The target is the arsenite efflux transporter metallochaperone ArsD, from Bacillota.

Target sequence: MMKIEIYEPAMCCSTGVCGANVDKELLRISTIVDKLQGKGIDIERFNLSSTPSAFVNNAEVARLLVGGKQILPITLINGKVVKTAGYPTDLEINELIGE

Starting binder sequence: NNLINLPLMLYAIGILPVIAGIIYRQKKRQAKHLSKKKRRRIIRKHLKEFFREAIKFLKQYLQ

In silico complex, binder last:
Amino acid sequence: MMKIEIYEPAMCCSTGVCGANVDKELLRISTIVDKLQGKGIDIERFNLSSTPSAFVNNAEVARLLVGGKQILPITLINGKVVKTAGYPTDLEINELIGE
Amino acid sequence: NNLINLPLMLYAIGILPVIAGIIYRQKKRQAKHLSKKKRRRIIRKHLKEFFREAIKFLKQYLQ
Repeated sequence: MMKIEIYEPAMCCSTGVCGANVDKELLRISTIVDKLQGKGIDIERFNLSSTPSAFVNNAEVARLLVGGKQILPITLINGKVVKTAGYPTDLEINELIGE
Repeated sequence: NNLINLPLMLYAIGILPVIAGIIYRQKKRQAKHLSKKKRRRIIRKHLKEFFREAIKFLKQYLQ
């Protein structure tokens, strides 16, 4: 059973559409996350300012935050870190889920 | 009712200030192009949300 977790920096909204501004990278990742969730894949996103408990409750993520510079976003698959300092690309995601 | 959560609460208390510092620096950098007044408002907004959620999280240990 695959579980994907994305720990994200503080942000106004996760979609990338916050007021008049559009963040294309956030829009891209939001679209991919919605698509995968529609397929029944267990994928969750955690925001540093709105869900800080998720960051504290994951010891590996907390360790990276304390020891690292600009380490977010962090992507984990089944509890193991697979990407830091950026969202995975569409290609990387397809490789990680075996498609 | 559960009185053995103290080590977990102390761990959380140690990490949460680090997170607050990260949020502060991140938003200060991202809002560098704005006036000082608007930059401080954005920082306060995100930190206020963070502290609200951190308090909720810590209350779980004090039930």

All structures and binding effects described here are computational predictions, and none is an experimental measurement.

## Variant 1

The starting binder receives K27->V, H46->F and E49->Y. Its K27 and H46 both rest against target A10, with K27 hydrogen-bonding to the backbone, while its E49 bonds to target S49 and touches S50.

Computed binding goes down sharply, and the variant cannot be placed reliably on the target. Trading polar side chains for greasier ones may cost the hydrogen bonds that position both binder helices. The starting design remains the parent sequence.

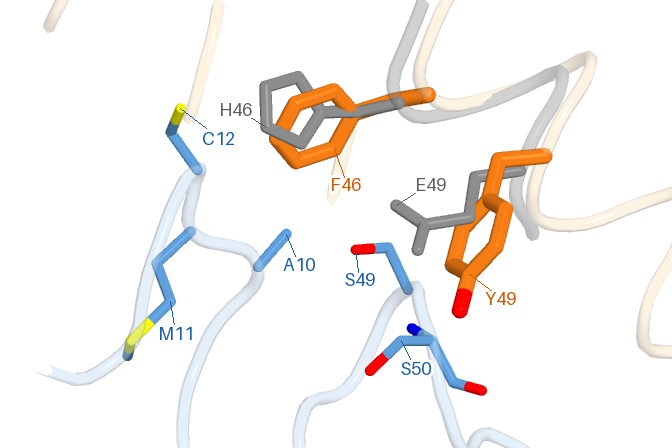
H46->F and E49->Y are overlaid on the parent's pose near target A10, M11, C12, S49 and S50, with old side chains gray, new ones orange and target residues blue. Dashes in these pictures mark polar contacts in a single prediction; the discussion ignores those that don't recur across predictions.

## Variant 2

I22->Q alters a residue of the binder's first helix that lies against target L48 and L65. It comes with Y61->F in the second helix, where the tyrosine only grazes target N57.

The pair is predicted to improve binding and enters the parent sequence. Q22 hydrogen-bonds to the backbone of target L65, which isoleucine's side chain cannot do, while F61 makes no lasting contact. Binder I19 reaches target P52, and binder Q30 replaces K27 in bonding to the target's A10 backbone. The glutamine is the likelier contributor, though it is not tested alone.

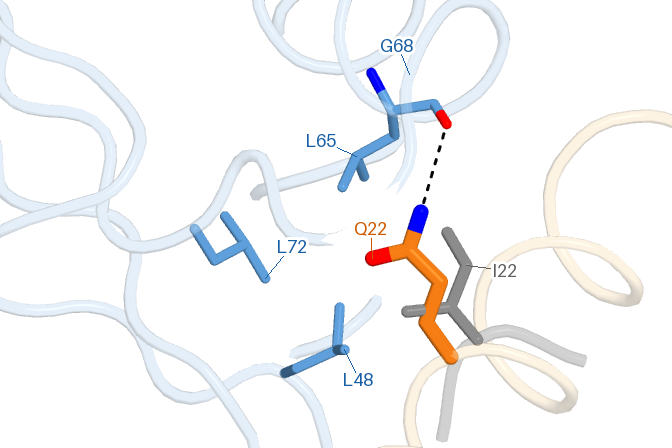
I22->Q is shown with target L48, L65, G68 and L72.

## Variant 3

The changes are I23->S and F57->L. Binder I23 sits against target A10, L48 and S49, and binder F57 covers target S53, V56 and N57.

Predicted affinity falls steeply, with no dependable binding geometry. Both replacements are smaller, so each helix probably loses some of the nonpolar surface that seats it.

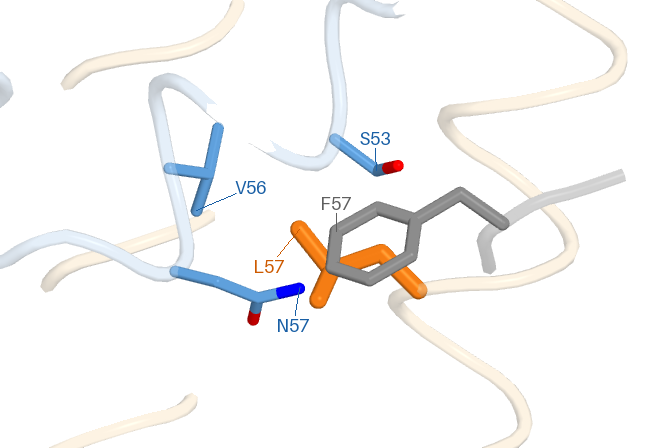
F57->L is shown beside target S53, V56 and N57.

## Variant 4

H46->M, E53->L and F57->N all lie along the binder's second helix. In the parent, H46 bonds to the target's M11 backbone and touches C12 and S49. Binder E53 meets target S50 and P52, and F57 lies over the target's S53, V56 and N57.

The modelled interaction gets much weaker, and its arrangement is uncertain. Losing the histidine's hydrogen bond, the glutamate's charge or the aromatic ring could each contribute.

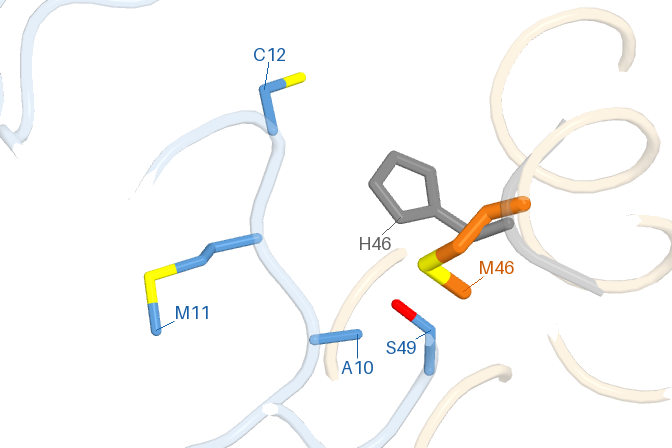
H46->M is superimposed on the parent's pose by target A10, M11, C12 and S49.

## Variant 5

This variant combines L16->V, R29->K and F50->A. Binder L16 contacts target V56, and R29 contacts target Q70. Binder F50 leans on target P52 and forms a backbone-to-backbone hydrogen bond with target S49.

The set is expected to hurt binding badly, and no trustworthy complex emerges. Alanine could keep the backbone bond, but it offers no ring to lay against the proline. The shorter valine may also lose its reach to V56.

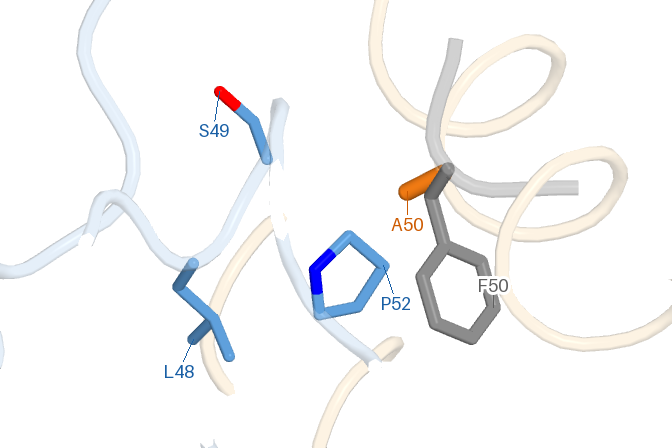
F50->A appears with target L48, S49 and P52.

## Variant 6

K27->M and H46->T both face the target loop holding A10, M11 and C12. Binder K27 touches only A10 here, while H46 bonds to the M11 backbone and contacts M11, C12 and target S49.

Computed binding goes up, and both changes are carried forward. M27 spreads across target A10, M11 and C12, whereas T46 just brushes A10 and S49. Binder Q30 gains a bond to the target's C12 backbone, and binder I19 and Q22 settle against target L65, with I19 leaving P52. Methionine's long, uncharged chain plausibly suits this nonpolar loop, and the smaller threonine may make room for it.

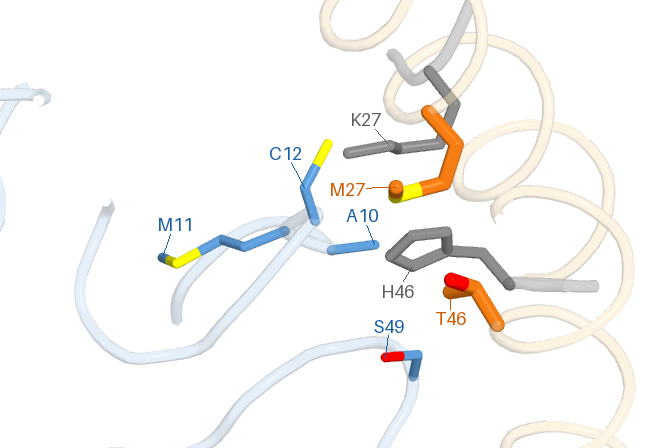
K27->M and H46->T are shown with target A10, M11, C12 and S49.

## Variant 7

L16->K replaces the binder leucine next to target V56, and E53->M replaces the glutamate next to target S50 and P52.

Together they are predicted to impair binding severely, leaving the binder's placement unresolved. A charged lysine is probably a poor neighbour for valine, and methionine may be a poor substitute for glutamate beside the target's serines. The parent sequence stays as it is.

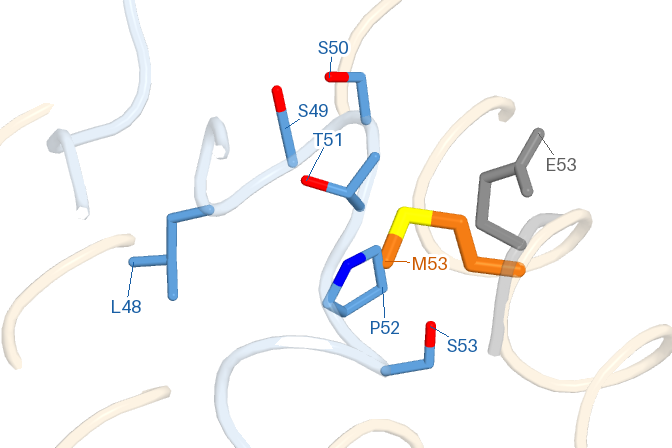
E53->M is laid onto the parent's pose near target residues L48 through S53.

## Variant 8

The binder takes I15->L in its first helix and L34->F in the loop between helices. I15 rests on target V56, and L34 makes only a glancing contact with target G19.

Predicted affinity falls a long way. Yet L15 still meets V56, and F34 lightly touches target C18 and N21. These contacts do not explain the loss.

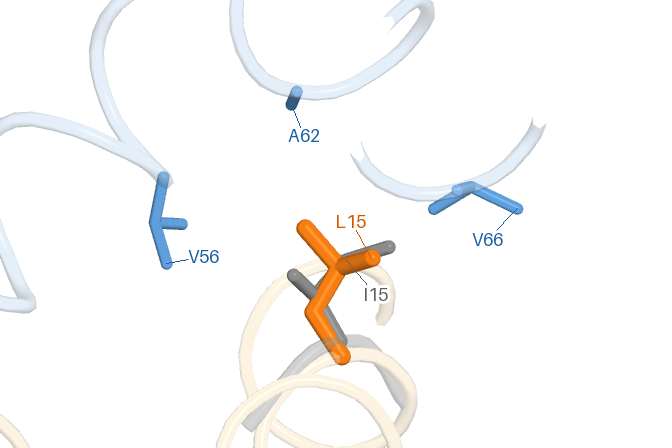
I15->L is shown among target V56, A62 and V66.

## Variant 9

Q26->L is paired with E53->Y. Binder Q26 lies against target P9 and hydrogen-bonds to the A10 backbone, while binder E53 contacts target S50 and P52.

The modelled interaction gets far weaker, and no convincing docked structure results. Leucine cannot make the glutamine's hydrogen bond, so that backbone group may be left without a partner. The bulky tyrosine could add to the problem.

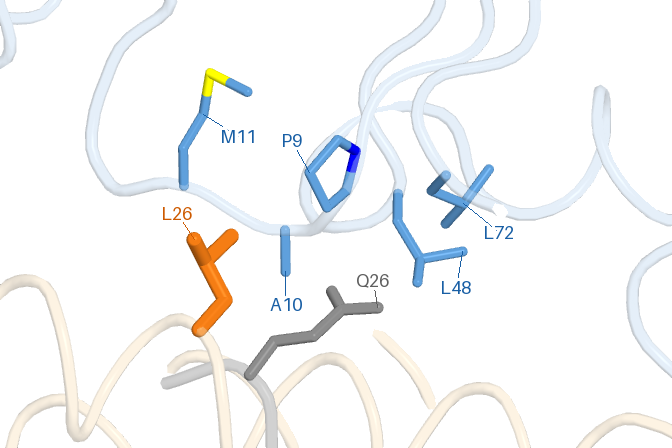
Q26->L is drawn with target P9, A10, M11, L48 and L72.

## Variant 10

Here E49->K accompanies F57->L. Binder E49 hydrogen-bonds to target S49 and touches S50, and binder F57 spans target S53, V56 and N57.

Computed binding drops heavily, and where the binder sits is in doubt. Lysine reverses the charge beside the serines. F57->L also features in variant 3, which suggests that leucine covers this patch less well than a flat ring, though neither variant isolates it.

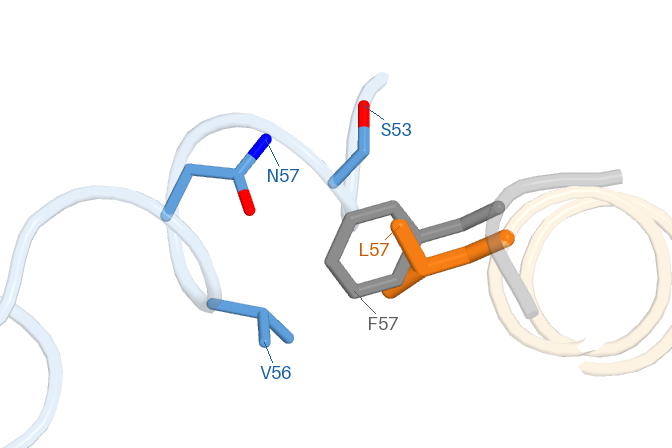
F57->L is displayed against target S53, V56 and N57.

## Variant 11

The changes are M27->Q, R29->K and L34->H. Binder M27 lies across target A10, M11 and C12, while R29 and L34 only skim target Q70 and G19, respectively.

A large fall in affinity is predicted, with no reliable bound arrangement. Position 27 has the most contact to lose. Glutamine is about as long as methionine but polar, so nonpolar character may matter there as well as reach.

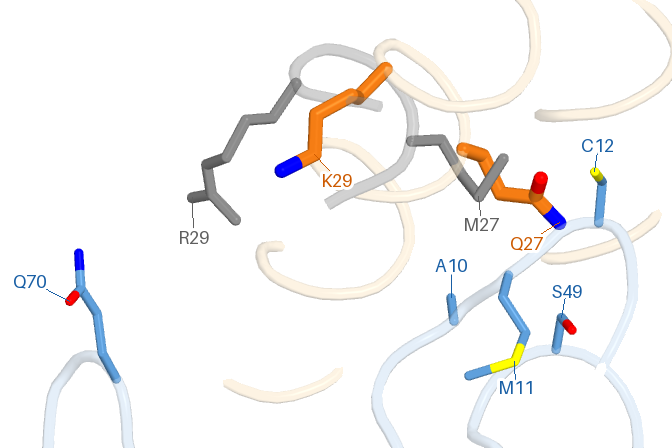
M27->Q and R29->K are shown with target A10, M11, C12, S49 and Q70.

## Variant 12

L16->H alters the binder's contact with target V56, and F50->M alters its contact with target S49 and P52.

These changes are expected to hurt considerably, and the complex is poorly defined. Histidine brings polarity to a nonpolar contact. Methionine stays hydrophobic but lacks the flat face that phenylalanine can offer a proline, so either change may be responsible.

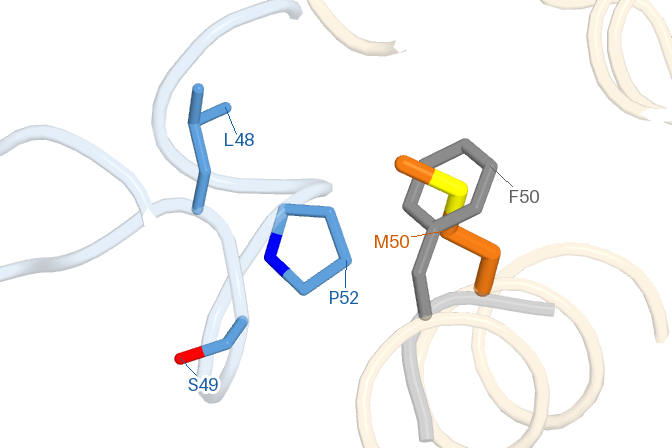
F50->M is shown next to target L48, S49 and P52.

## Variant 13

A12->P falls in the binder's first helix and I42->L in its second. Both original residues sit at the fringe of the interface, A12 near target V56 and I42 near target C12.

The modelled interaction weakens greatly, without a credible placement for the binder. Such faint contacts hardly account for this. Proline lacks the backbone NH that a helix uses for hydrogen bonding, so it may distort the stretch facing V56.

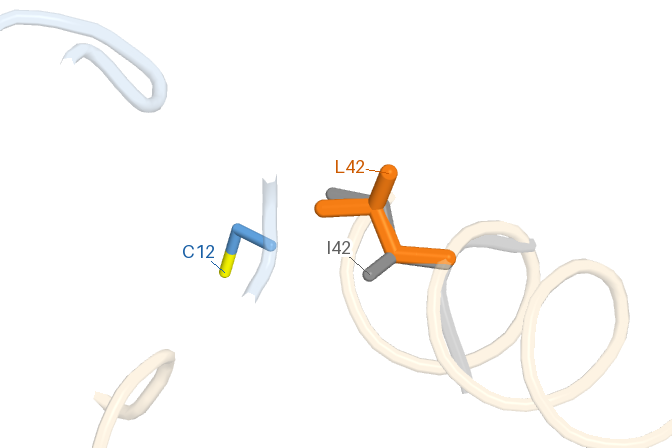
I42->L is overlaid on the parent's pose beside target C12.

## Variant 14

I19->F and Q22->M lie a turn apart on the binder's first helix. I19 contacts target L48 and L65, and Q22 both touches L65 and bonds to its backbone.

Predicted affinity stays about level, and the parent sequence is retained. F19 keeps the isoleucine's partners and adds target F55, while M22 touches L65 without the hydrogen bond. Binder I15 shifts from target V56 to V66, V18 loses V66, and the bond to target S49 passes from binder E49 to the F50 backbone. Extra nonpolar contact may roughly offset what is lost.

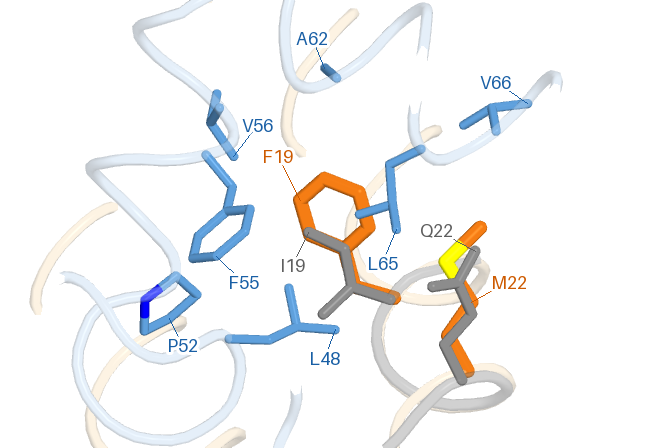
I19->F and Q22->M are shown with target L48, P52, F55, V56, A62, L65 and V66.

## Variant 15

This variant brings Y11->R, T46->N and K48->R. Binder Y11 rests against target V56, T46 grazes target A10 and S49, and K48 has no persistent partner on the target.

The modelled interaction gets stronger, and all three changes join the parent sequence. R11 bonds to the target's V56 backbone and lies along V56, A59 and A62. N46 hydrogen-bonds to target S49 as binder E49 loses that bond, and R48 makes no regular contact. Binder I15 gains target A62 and V66, while V18 and Q22 lose some packing. Arginine's reach and asparagine's compact amide probably both suit these sites, but their shares cannot be separated.

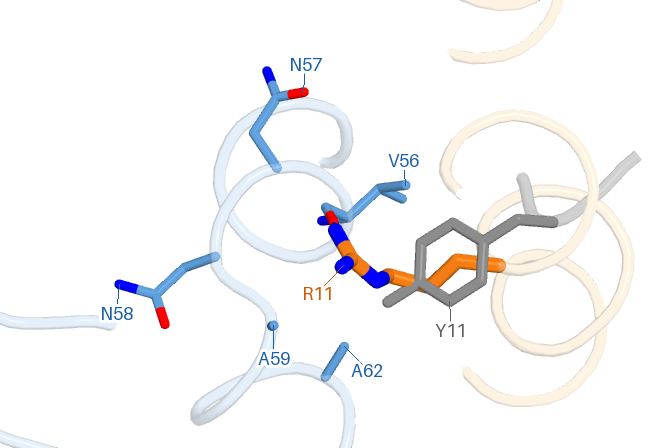
Y11->R is shown with target V56, N57, N58, A59 and A62.

## Variant 16

F50->P and E53->Y replace neighbours on the binder's second helix that both touch target P52.

Computed binding goes down markedly. P50 still meets P52, while Y53 contacts target S53 and V56 instead. Binder V18 gains target L65 and V66, but I15 loses V66, I19 loses L65, and E49 slips from target S49 to P52. Proline may distort the helix, and tyrosine may push it out of register.

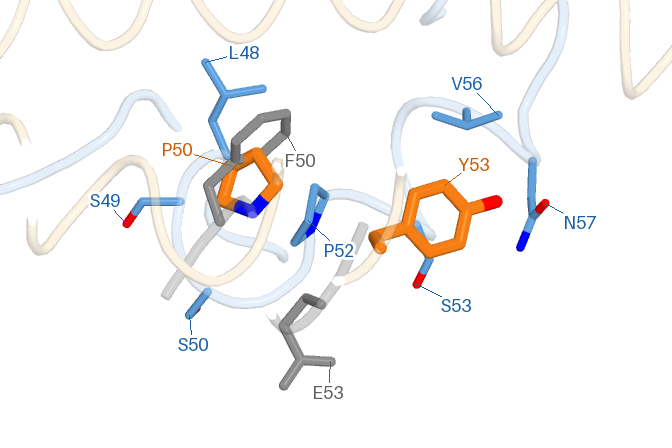
F50->P and E53->Y are drawn with target L48, S49, S50, P52, S53, V56 and N57.

## Variant 17

E49->N, F50->R and E53->S change one face of the second helix. Binder E49 contacts target S49 and S50, while F50 and E53 sit against target P52.

The combination is predicted to impair binding strongly, and the binder finds no well-supported position. It removes the ring beside the proline and both glutamates, probably disturbing local packing and charge at once.

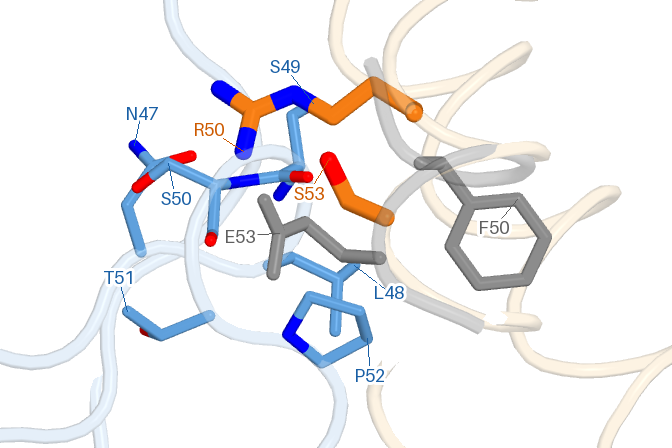
F50->R and E53->S are superimposed on the parent's pose near target residues N47 through P52.

## What the predictions favor

The best design overall is variant 15, which carries Y11->R, I22->Q, K27->M, H46->N, K48->R and Y61->F relative to the start. Its predicted binding is far better than the starting design's, and its interface is modelled with confidence.

Final binder sequence: NNLINLPLMLRAIGILPVIAGQIYRQMKRQAKHLSKKKRRRIIRKNLREFFREAIKFLKQFLQ

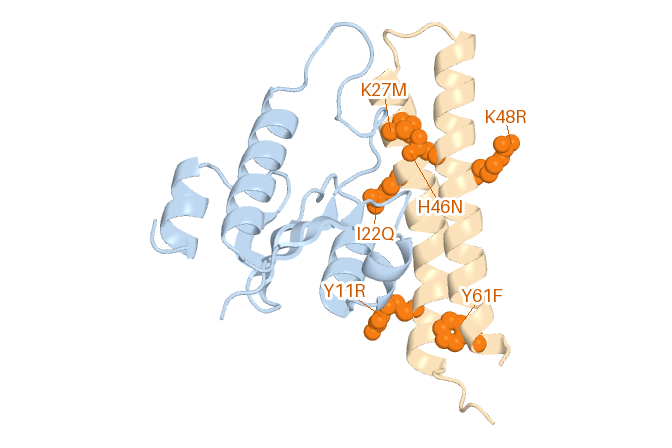
The final complex shows the target in pale blue, the binder in pale orange and side chains that differ from the start as orange spheres.

The predictions favor a nonpolar face on the first helix. Binder L8, I15, L16, I19 and I23 cover a patch including target L48, V56, A62, L65 and V66, and M27 lies along target A10, M11 and C12. Position 19 appears to tolerate phenylalanine, at least alongside Q22->M.

Around that face, they favor long polar side chains that reach the target's backbone: binder R11 to V56, Q22 to L65, Q26 to A10, and Q30 to A10 and C12. Binder H33 adds a backbone bond at target C18.

On the second helix, they favor a compact polar residue at 46, with asparagine bonding to target S49, and phenylalanines at 50 and 57, against target P52 and V56 respectively. The binder's glutamates at 49 and 53 are worth keeping, since every variant replacing either has much lower computed binding.

The predictions argue against prolines within the helices, shrinking or adding polarity to the nonpolar contacts, and making binder positions 26, 46, 49 or 53 hydrophobic. Every variant combines several changes, so these preferences for individual positions remain inferences.